A phenylalanine stands out among the glutamates and aliphatic side chains of this mostly beta-strand site on a TonB C-terminal domain-containing protein from a Flavobacteriaceae bacterium. The binder is an antibody Fv, numbered sequentially along each chain. All structures and binding effects here are predicted, not measured.

Target: MKRFLLFLPILMISLSSLAQPEPGIASLNFGDAIHIDDVSIEFVELISDSRCPEGVNCIRAGEAIVLVAIYRNGKFSHNKELVFHASGAVNQSAMQLFNSDYLNIHGLALYPYPKGLTKIVDQEYQLELQVN

Starting design: VH: EVKLHQSGAELVNPGASVKISCKAPGYTFTFRLIEWVKQRPGHGLEWIGEILTNSGNTNYNEKFKDKATFTADTSSNTAYMQLSSLTSDDSAVYYCAKRTKFYWGQGTTVTVSS VL: DIELTQSPSSMYASLGERVTITCKASQDIDGKLNWFQQKPGKSPKTLIYHTSNLHDGVPSRFSGSGSGQDYSLIISSLEFEDMGIYYCLQTDDSPYTFGGGTKLELK

Folding the sequences together gives this model.
């Protein structure tokens, strides 16, 4: 019964119009979890941040590595590492956290970007997610 | 340099259980994700699994899911691995490591008498 | 499971020599490759995390590189204290897996 309702909208409208709510950006603070439908994403830990700070010359551009935990229906599913390259390069498949017929969640960005010699305190980090 | 402290060596009988502790310094060190590793001569290094210490959530290597049980006590910055139904194959050095940059413990030798 | 193949399994090298140890993964691991050194009777010591990041207190003669399936640990000028066994570890997909090790001997 639910499957017939979903197919009817698809047949009348392009694939993009079957997409659930408008694409959105969600922010997830360090140590917090966000709940989207039956999926939860927890920002567990900053594994490392070697990104070359603004205003500093570095041999390597570097990257930040974030650990998230993914839950379904309140139960732990698995961990995933997200790699945020200082170059801004994004591998969409490597950033995928959840994908279904009606919901897609990707890692999008990590804030703040380091500046000068100031260290970022773990609690200042925010993980930005794309929710479609 | 910050290091994890593990409990001392264990000499145990076959069929027994042992519980290994892994403690981080308490005052400035975040203790969130702990890895457990087995080292036995001729078998190299094997990842046993990991625990998220704040939630108690675990991820086990399938090979060890019926052997190892992880717990943690965040108030004391201590993680634990219990090994059950010990056999001679469980004689090894066991390490813990903090996932962030892999800060290692000193190891705990478990010897199962035959 | 992702298999890591280290090469060589053992080697002899002279002081001051440039040493290269390789680790090949059975699939693309997106740079999630770490290097450890272990001396007899000691715990592993982290040298490099996530391909090329030098761990705290590790001498600058150590470096790492690679991408995709192919990774290398390089010692630019071998020192006496560099003797030991070197391991790689992938953290891309569970179960995490180690390479078989490379024994480095001086002489």
């Amino acid at each position: 019964m639910k499957r017939f309702l979903l197919f009817l909208p698809i047949l009348m409208i392009s694939l993009s119009s079957l997409a659930q709510p408008e694409p959105g950006i969600a922010s997830l603070n360090f140590g917090d979890a966000i709940h989207i439908d039956d999926v939860s994403i927890e920002f567990v830990e900053l594994i490392s941040d070697s990104r070359c700070p603004e205003g500093v010359n570095c041999i390597r551009a570097g990257e930040a590595i974030v650990l998230v935990a993914i839950y379904r229906n309140g139960k732990f599913s698995h961990n995933k590492e997200l790699v945020f390259h200082a170059s801004g390069a994004v591998n969409q498949s490597a950033m995928q956290l959840f994908n279904s017929d009606y919901l897609n969640i990707h890692g999008l960005a990590l804030y703040p970007y380091p500046k000068g010699l100031t260290k970022i305190v773990d609690q200042e980090y925010q993980l930005e997610l794309q929710v479609n | 340099e910050v290091k994890l402290h593990q409990s001392g060596a264990e000499l145990v009988n076959p069929g027994a259980s042992v519980k290994i502790s892994c403690k981080a310094p308490g005052y400035t060190f975040t203790f969130r994700l702990i890895e457990w590793v087995k080292q036995r001569p001729g078998h190299g290094l094997e990842w046993i699994g990991e625990i998220l210490t704040n939630s108690g959530n675990t991820n086990y290597n399938e090979k060890f899911k019926d052997k190892a049980t992880f717990t943690a006590d965040t108030s004391s910055n201590t993680a634990y691995m219990q090994l059950s139904s010990l056999t001679s194959d469980d004689s090894a050095v066991y390490y813990c490591a903090k996932r962030t940059k892999f800060y290692w413990g000193q190891g705990t030798t478990v010897t199962v008498s035959s | 499971d992702i298999e890591l193949t280290q090469s060589p399994s053992s080697m002899y090298a002279s002081l001051g020599e440039r040493v290269t140890i390789t680790c090949k993964a059975s699939q693309d691991i997106d740079g999630k490759l770490n290097w450890f050194q272990q001396k007899p009777g000691k715990s592993p010591k982290t040298l490099i995390y996530h391909t090329s990041n030098l761990h705290d207190g590790v001498p600058s003669r150590f470096s790492g590189s690679g991408s995709g399936q192919d990774y290398s640990l390089i010692i630019s000028s071998l020192e006496f204290e560099d003797m030991g066994i070197y391991y790689c570890l992938q953290t891309d997909d569970s179960p995490y897996t180690f390479g078989g090790g490379t024994k480095l001997e001086l002489k």

That phenylalanine, target F76, lies against heavy-chain N57. Heavy-chain K98 and R99 form salt bridges with target E45 and E81, while the light chain meets target S48, R60, E63 and I65. Each variant is compared with the parent, the best design up to that point.

Heavy-chain N54Y with light-chain S52Q is predicted to boost binding. In CDR-H2, N54 has no lasting contact, whereas tyrosine reaches target E42, packing against it and forming a hydrogen bond. In CDR-L2, glutamine trades serine's hydrogen bond to target R60 for packing. The E42 contact is a plausible source of the gain, though the pair shares the credit. Both substitutions are kept.

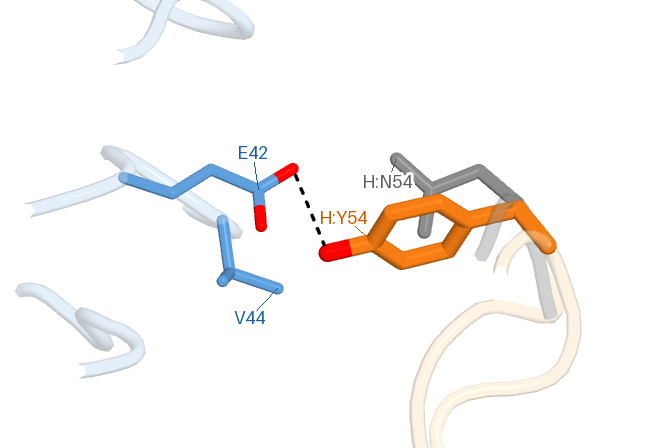
Heavy-chain N54Y beside target E42 and V44, with the old side chain gray, the new one orange and target residues blue. Throughout, dashed lines are the polar contacts of just the one model drawn; the discussion ignores those that don't recur across predictions.

Predicted binding is greatly reduced by heavy-chain L52P with light-chain D28L. In the parent, CDR-H2 L52 rests on target F76 and CDR-L1 D28 only grazes target N91; the variant has no reliable pose. Proline may distort its loop, but either change could be responsible.

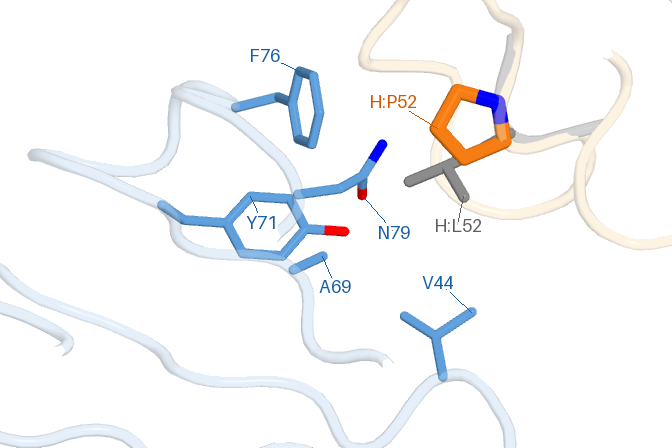
Heavy-chain L52P, laid onto the parent's pose, with target V44, Y71 and F76.

Light-chain Y49S leaves predicted binding essentially unchanged. This framework tyrosine packs against target S48, and serine makes no steady contact. Some heavy-chain packing also disappears, yet the ring seems dispensable in this parent, which is retained.

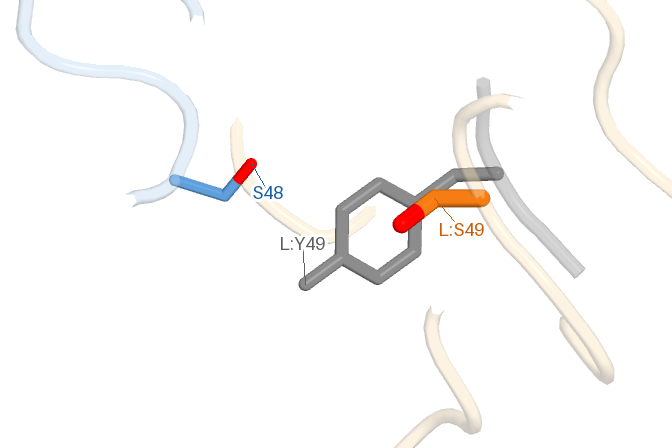
Light-chain Y49S beside target S48.

Light-chain N53R is predicted to diminish binding sharply. The CDR-L2 asparagine hydrogen-bonds to target R60 and E63, as an amide that both donates and accepts can. Arginine gives no dependable pose, perhaps because it is too long and brings positive charge close to R60.

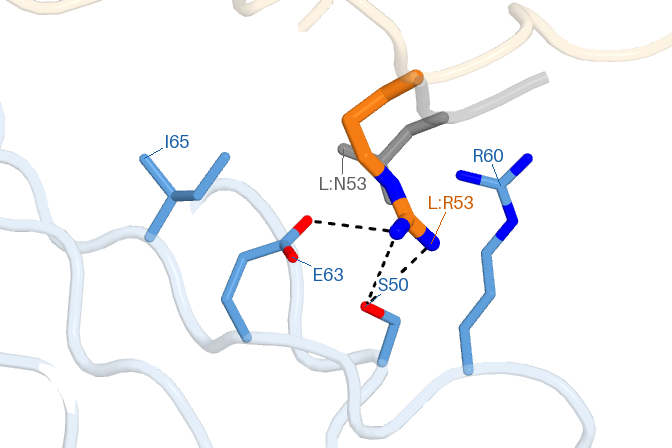
Light-chain N53R with target S50, R60, E63 and I65.

With heavy-chain Y54L, predicted binding is reduced. Leucine loses both the packing and the hydrogen bond to target E42, and heavy-chain R32 lets go of the target V44 backbone. Hydrophobic bulk alone appears a poor replacement for a long, hydroxyl-tipped ring beside a glutamate.

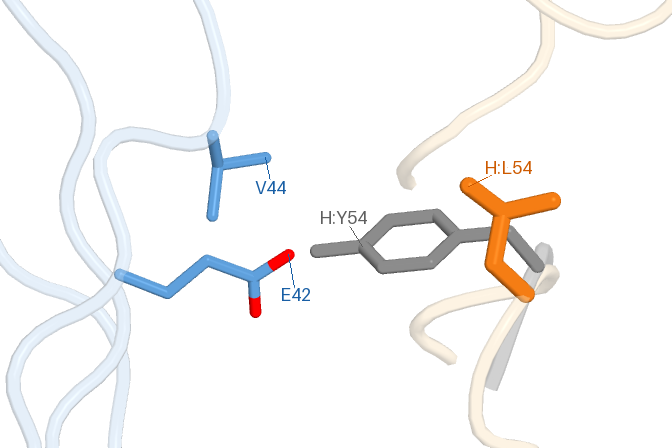
Heavy-chain Y54L near target E42 and V44.

Heavy-chain R32K and T100S together improve predicted binding. In CDR-H1, lysine preserves arginine's hydrogen bond to the target V44 backbone and adds packing on that residue. In CDR-H3, serine largely gives up threonine's hydrogen bond to target E45 and packing on I47. Meanwhile, light-chain Q52 takes over the hydrogen bond to target R60 from light-chain N53. The slimmer lysine may fit better, but neither substitution is tested alone. This variant becomes the parent.

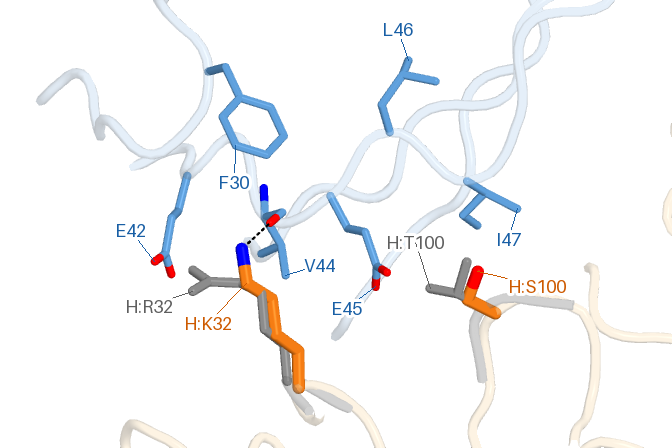
Heavy-chain R32K and T100S with target V44, E45 and I47.

A large drop in predicted binding follows heavy-chain N57L. This CDR-H2 asparagine hydrogen-bonds to target Y71 and packs on F76, while the leucine variant cannot be placed with confidence. Despite the aromatic neighbors, the position may prefer a compact polar side chain.

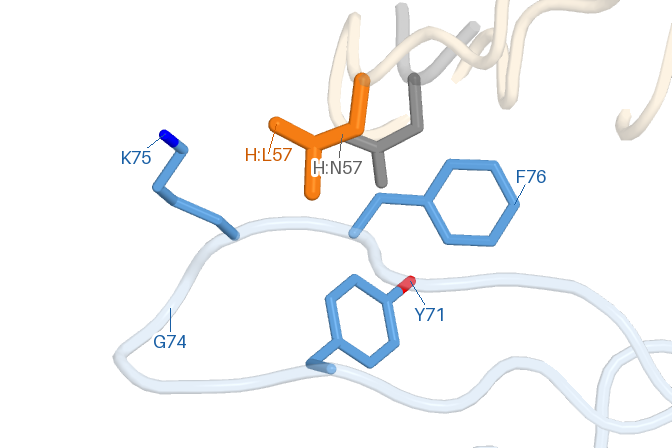
Heavy-chain N57L near target Y71 and F76.

Heavy-chain N57G with light-chain T91Y is predicted to diminish binding. Glycine loses the bond to target Y71 and scarcely meets F76. In CDR-L3, tyrosine packs on and hydrogen-bonds to target E81, which threonine only brushes, but light-chain H50 loses those same contacts. The tyrosine may therefore merely replace an existing partner.

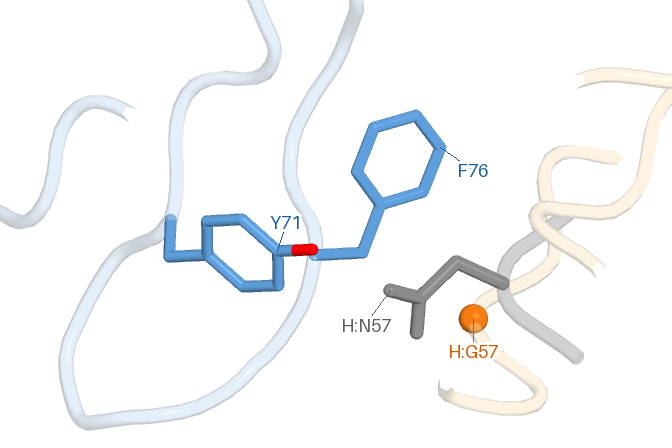
Heavy-chain N57G with target Y71 and F76.

Combining heavy-chain K98R with light-chain Y49R greatly reduces predicted binding. The parent's CDR-H3 lysine forms a salt bridge with target E45 and its tyrosine lies against S48; the variant yields no trustworthy pose. Arginine keeps the lysine's charge, so its shape there, or the new charge at light-chain 49, may be at fault.

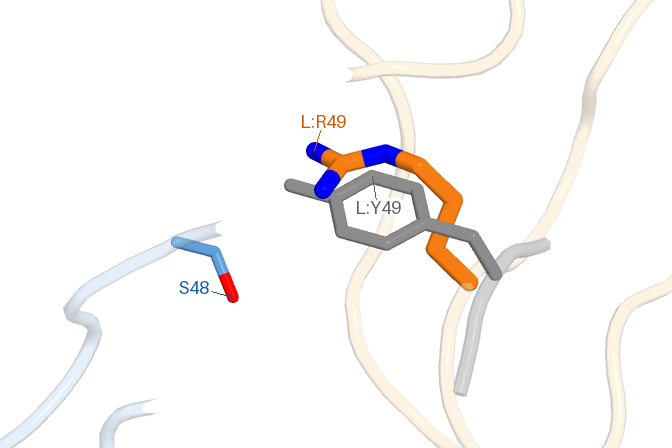
Light-chain Y49R near target S48.

For heavy-chain N57V with light-chain Y49D, predicted binding is reduced. Valine still packs on target F76 but cannot hydrogen-bond to Y71, and heavy-chain L52 slips off F76. Aspartate, replacing the ring against target S48, only skims S48 and I65. Its negative charge may also be unwelcome on this acidic surface.

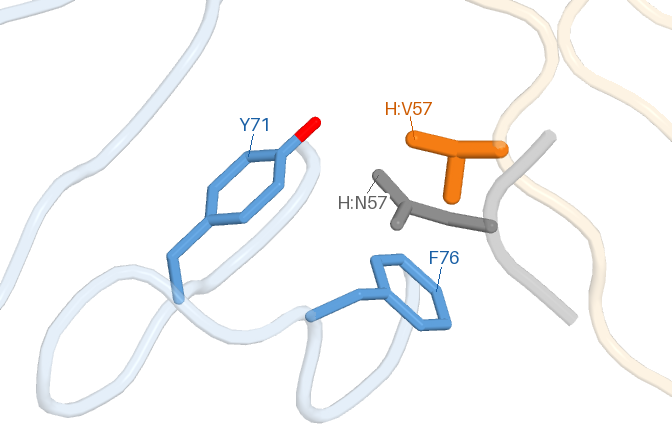
Heavy-chain N57V beside target Y71 and F76.

Light-chain K32N is predicted to boost binding. The CDR-L1 lysine packs on target E81 and hydrogen-bonds to its backbone, while asparagine hardly reaches it. Elsewhere, heavy-chain N59, R99 and K101 gain packing on target F76, L67 and I47, respectively, although other contacts lapse, including heavy-chain N57's bond to target Y71. Local contacts do not explain the gain; the shorter side chain may let the Fv settle differently. The substitution is carried forward.

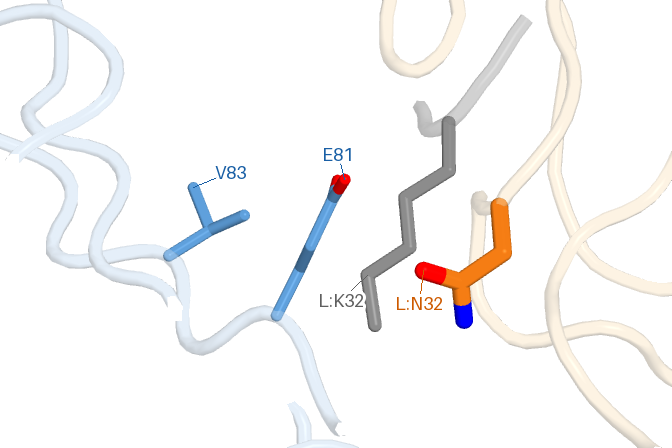
Light-chain K32N with target E81 and V83.

Heavy-chain L52V reduces predicted binding. Both leucine and valine pack on target F76, so the contacts offer no clear explanation. The shorter, beta-branched valine may fill the space less well.

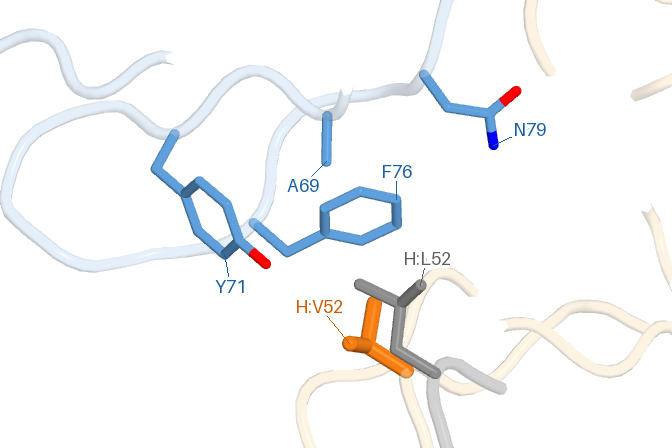
Heavy-chain L52V with target A69, Y71, F76 and N79.

Heavy-chain K98V with light-chain N53P is predicted to diminish binding severely, and no credible pose emerges. Valine cannot make lysine's salt bridge to target E45, and proline lacks the amide that bonds to target E63. Either loss could account for the result.

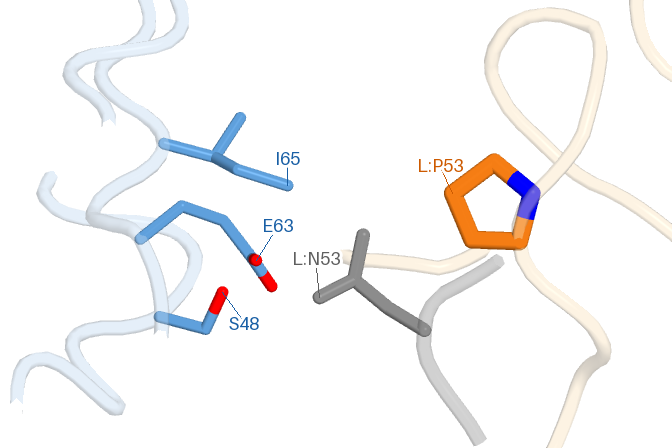
Light-chain N53P near target S48, E63 and I65.

Predicted binding falls steeply with heavy-chain Y54F and light-chain Y49A, leaving the pose uncertain. Phenylalanine lacks the hydroxyl for bonding to target E42. Alanine removes a ring that, in this parent, packs on target I47, S48 and I65 and hydrogen-bonds to S48. The earlier tolerance of serine there may no longer apply, but the two effects cannot be separated.

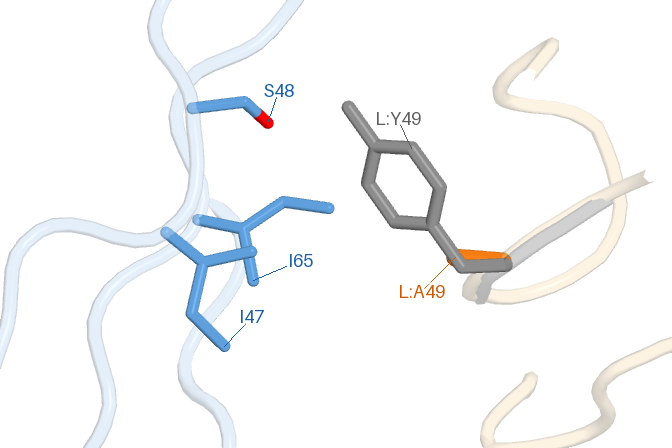
Light-chain Y49A, laid onto the parent's pose, with target I47, S48 and I65.

Heavy-chain L52Y greatly reduces predicted binding. Tyrosine extends leucine's packing from target F76 to V44 and A69, and hydrogen-bonds to N79. However, heavy-chain Y54 loses target E42 and heavy-chain N57 loses F76. The larger ring appears to win its contacts by displacing its CDR-H2 neighbors.

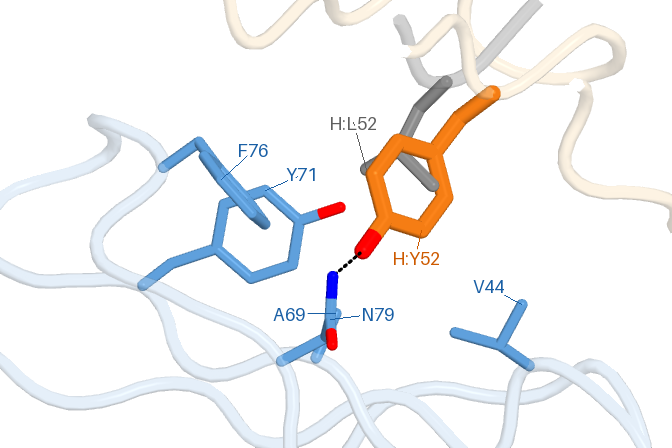
Heavy-chain L52Y among target V44, A69, Y71, F76 and N79.

Light-chain D30N with Y49M is predicted to diminish binding strongly. In the parent, CDR-L1 D30 hydrogen-bonds to target S93 and packs on A94 in a helix, while Y49 covers target I47, S48 and I65. The variant's placement is unreliable, so the loss could stem from the missing charge, the missing ring or both.

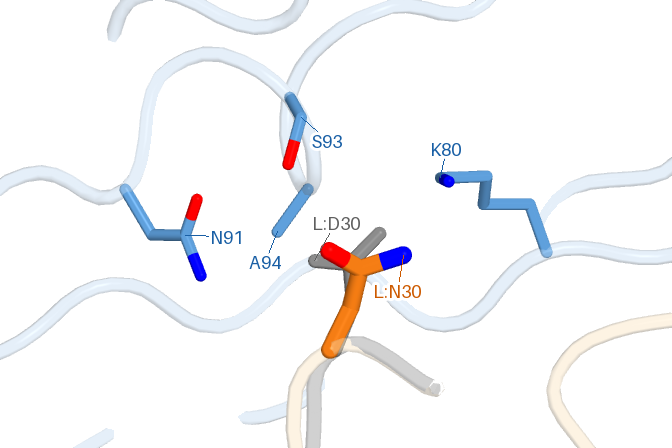
Light-chain D30N, laid onto the parent's pose, with target N91, S93 and A94.

With light-chain N32W and H50L, predicted binding is much reduced. Where asparagine only grazes target E81, tryptophan bonds to its backbone and packs on K80, M95 and Q96. In CDR-L2, leucine packs on E81 but loses histidine's hydrogen bond to it and packing on target I65 and V83. The heavy-chain K98 salt bridge to target E45 and the light-chain D30 bond to target S93 also disappear, suggesting that the pair shifts the Fv off established contacts.

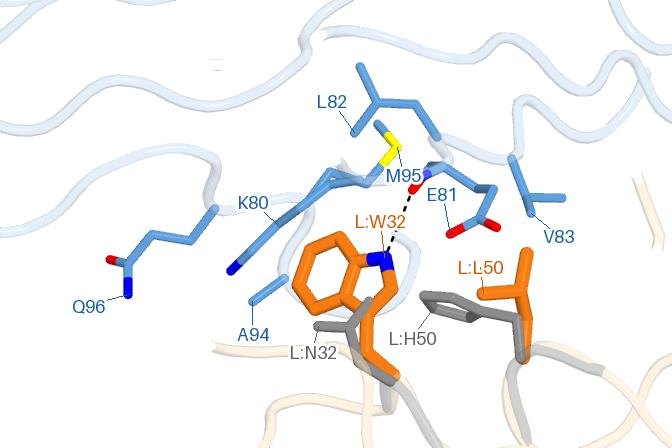
Light-chain N32W and H50L near target K80, E81, V83, M95 and Q96, with the parent laid onto the new pose.

The best design overall is the light-chain K32N variant, which also carries heavy-chain R32K, N54Y and T100S and light-chain S52Q. Its interface is modelled with confidence, and its predicted binding is greatly improved over the start.

Final design: VH: EVKLHQSGAELVNPGASVKISCKAPGYTFTFKLIEWVKQRPGHGLEWIGEILTYSGNTNYNEKFKDKATFTADTSSNTAYMQLSSLTSDDSAVYYCAKRSKFYWGQGTTVTVSS VL: DIELTQSPSSMYASLGERVTITCKASQDIDGNLNWFQQKPGKSPKTLIYHTQNLHDGVPSRFSGSGSGQDYSLIISSLEFEDMGIYYCLQTDDSPYTFGGGTKLELK

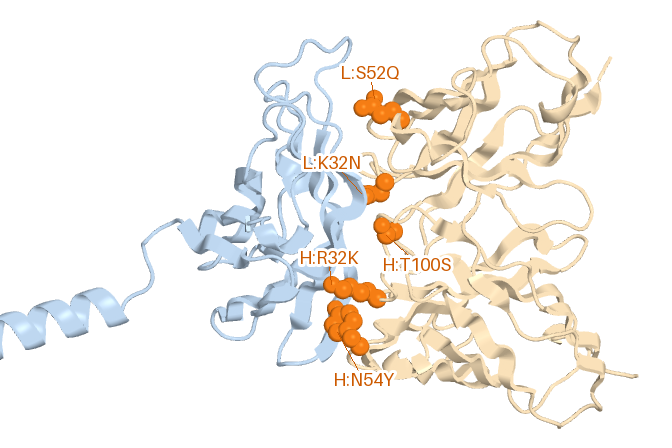
The final complex, with the target pale blue, the binder pale orange and side chains that differ from the start as orange spheres.

The predictions favor a matched partner for each target glutamate: heavy-chain Y54 for E42, heavy-chain K98 for E45, heavy-chain R99 and light-chain H50 for E81, and the light-chain amides Q52 and N53 for E63. Around target F76 they favor a medium-sized leucine at heavy-chain 52 and asparagine at 57, even without its bond to target Y71. Heavy-chain K32 suits target V44, and light-chain 32 does best with a small polar side chain. Light-chain Y49 and D30 are sensible to retain, although the evidence for them, as for heavy-chain K98 and light-chain H50, comes from paired substitutions.

The changes to avoid are valine or tyrosine at heavy-chain 52, leucine at heavy-chain 54 or 57, and arginine at light-chain 53. Above all, the predictions favor side chains that fit alongside the existing contacts over bulky ones that gain new contacts at their neighbors' expense.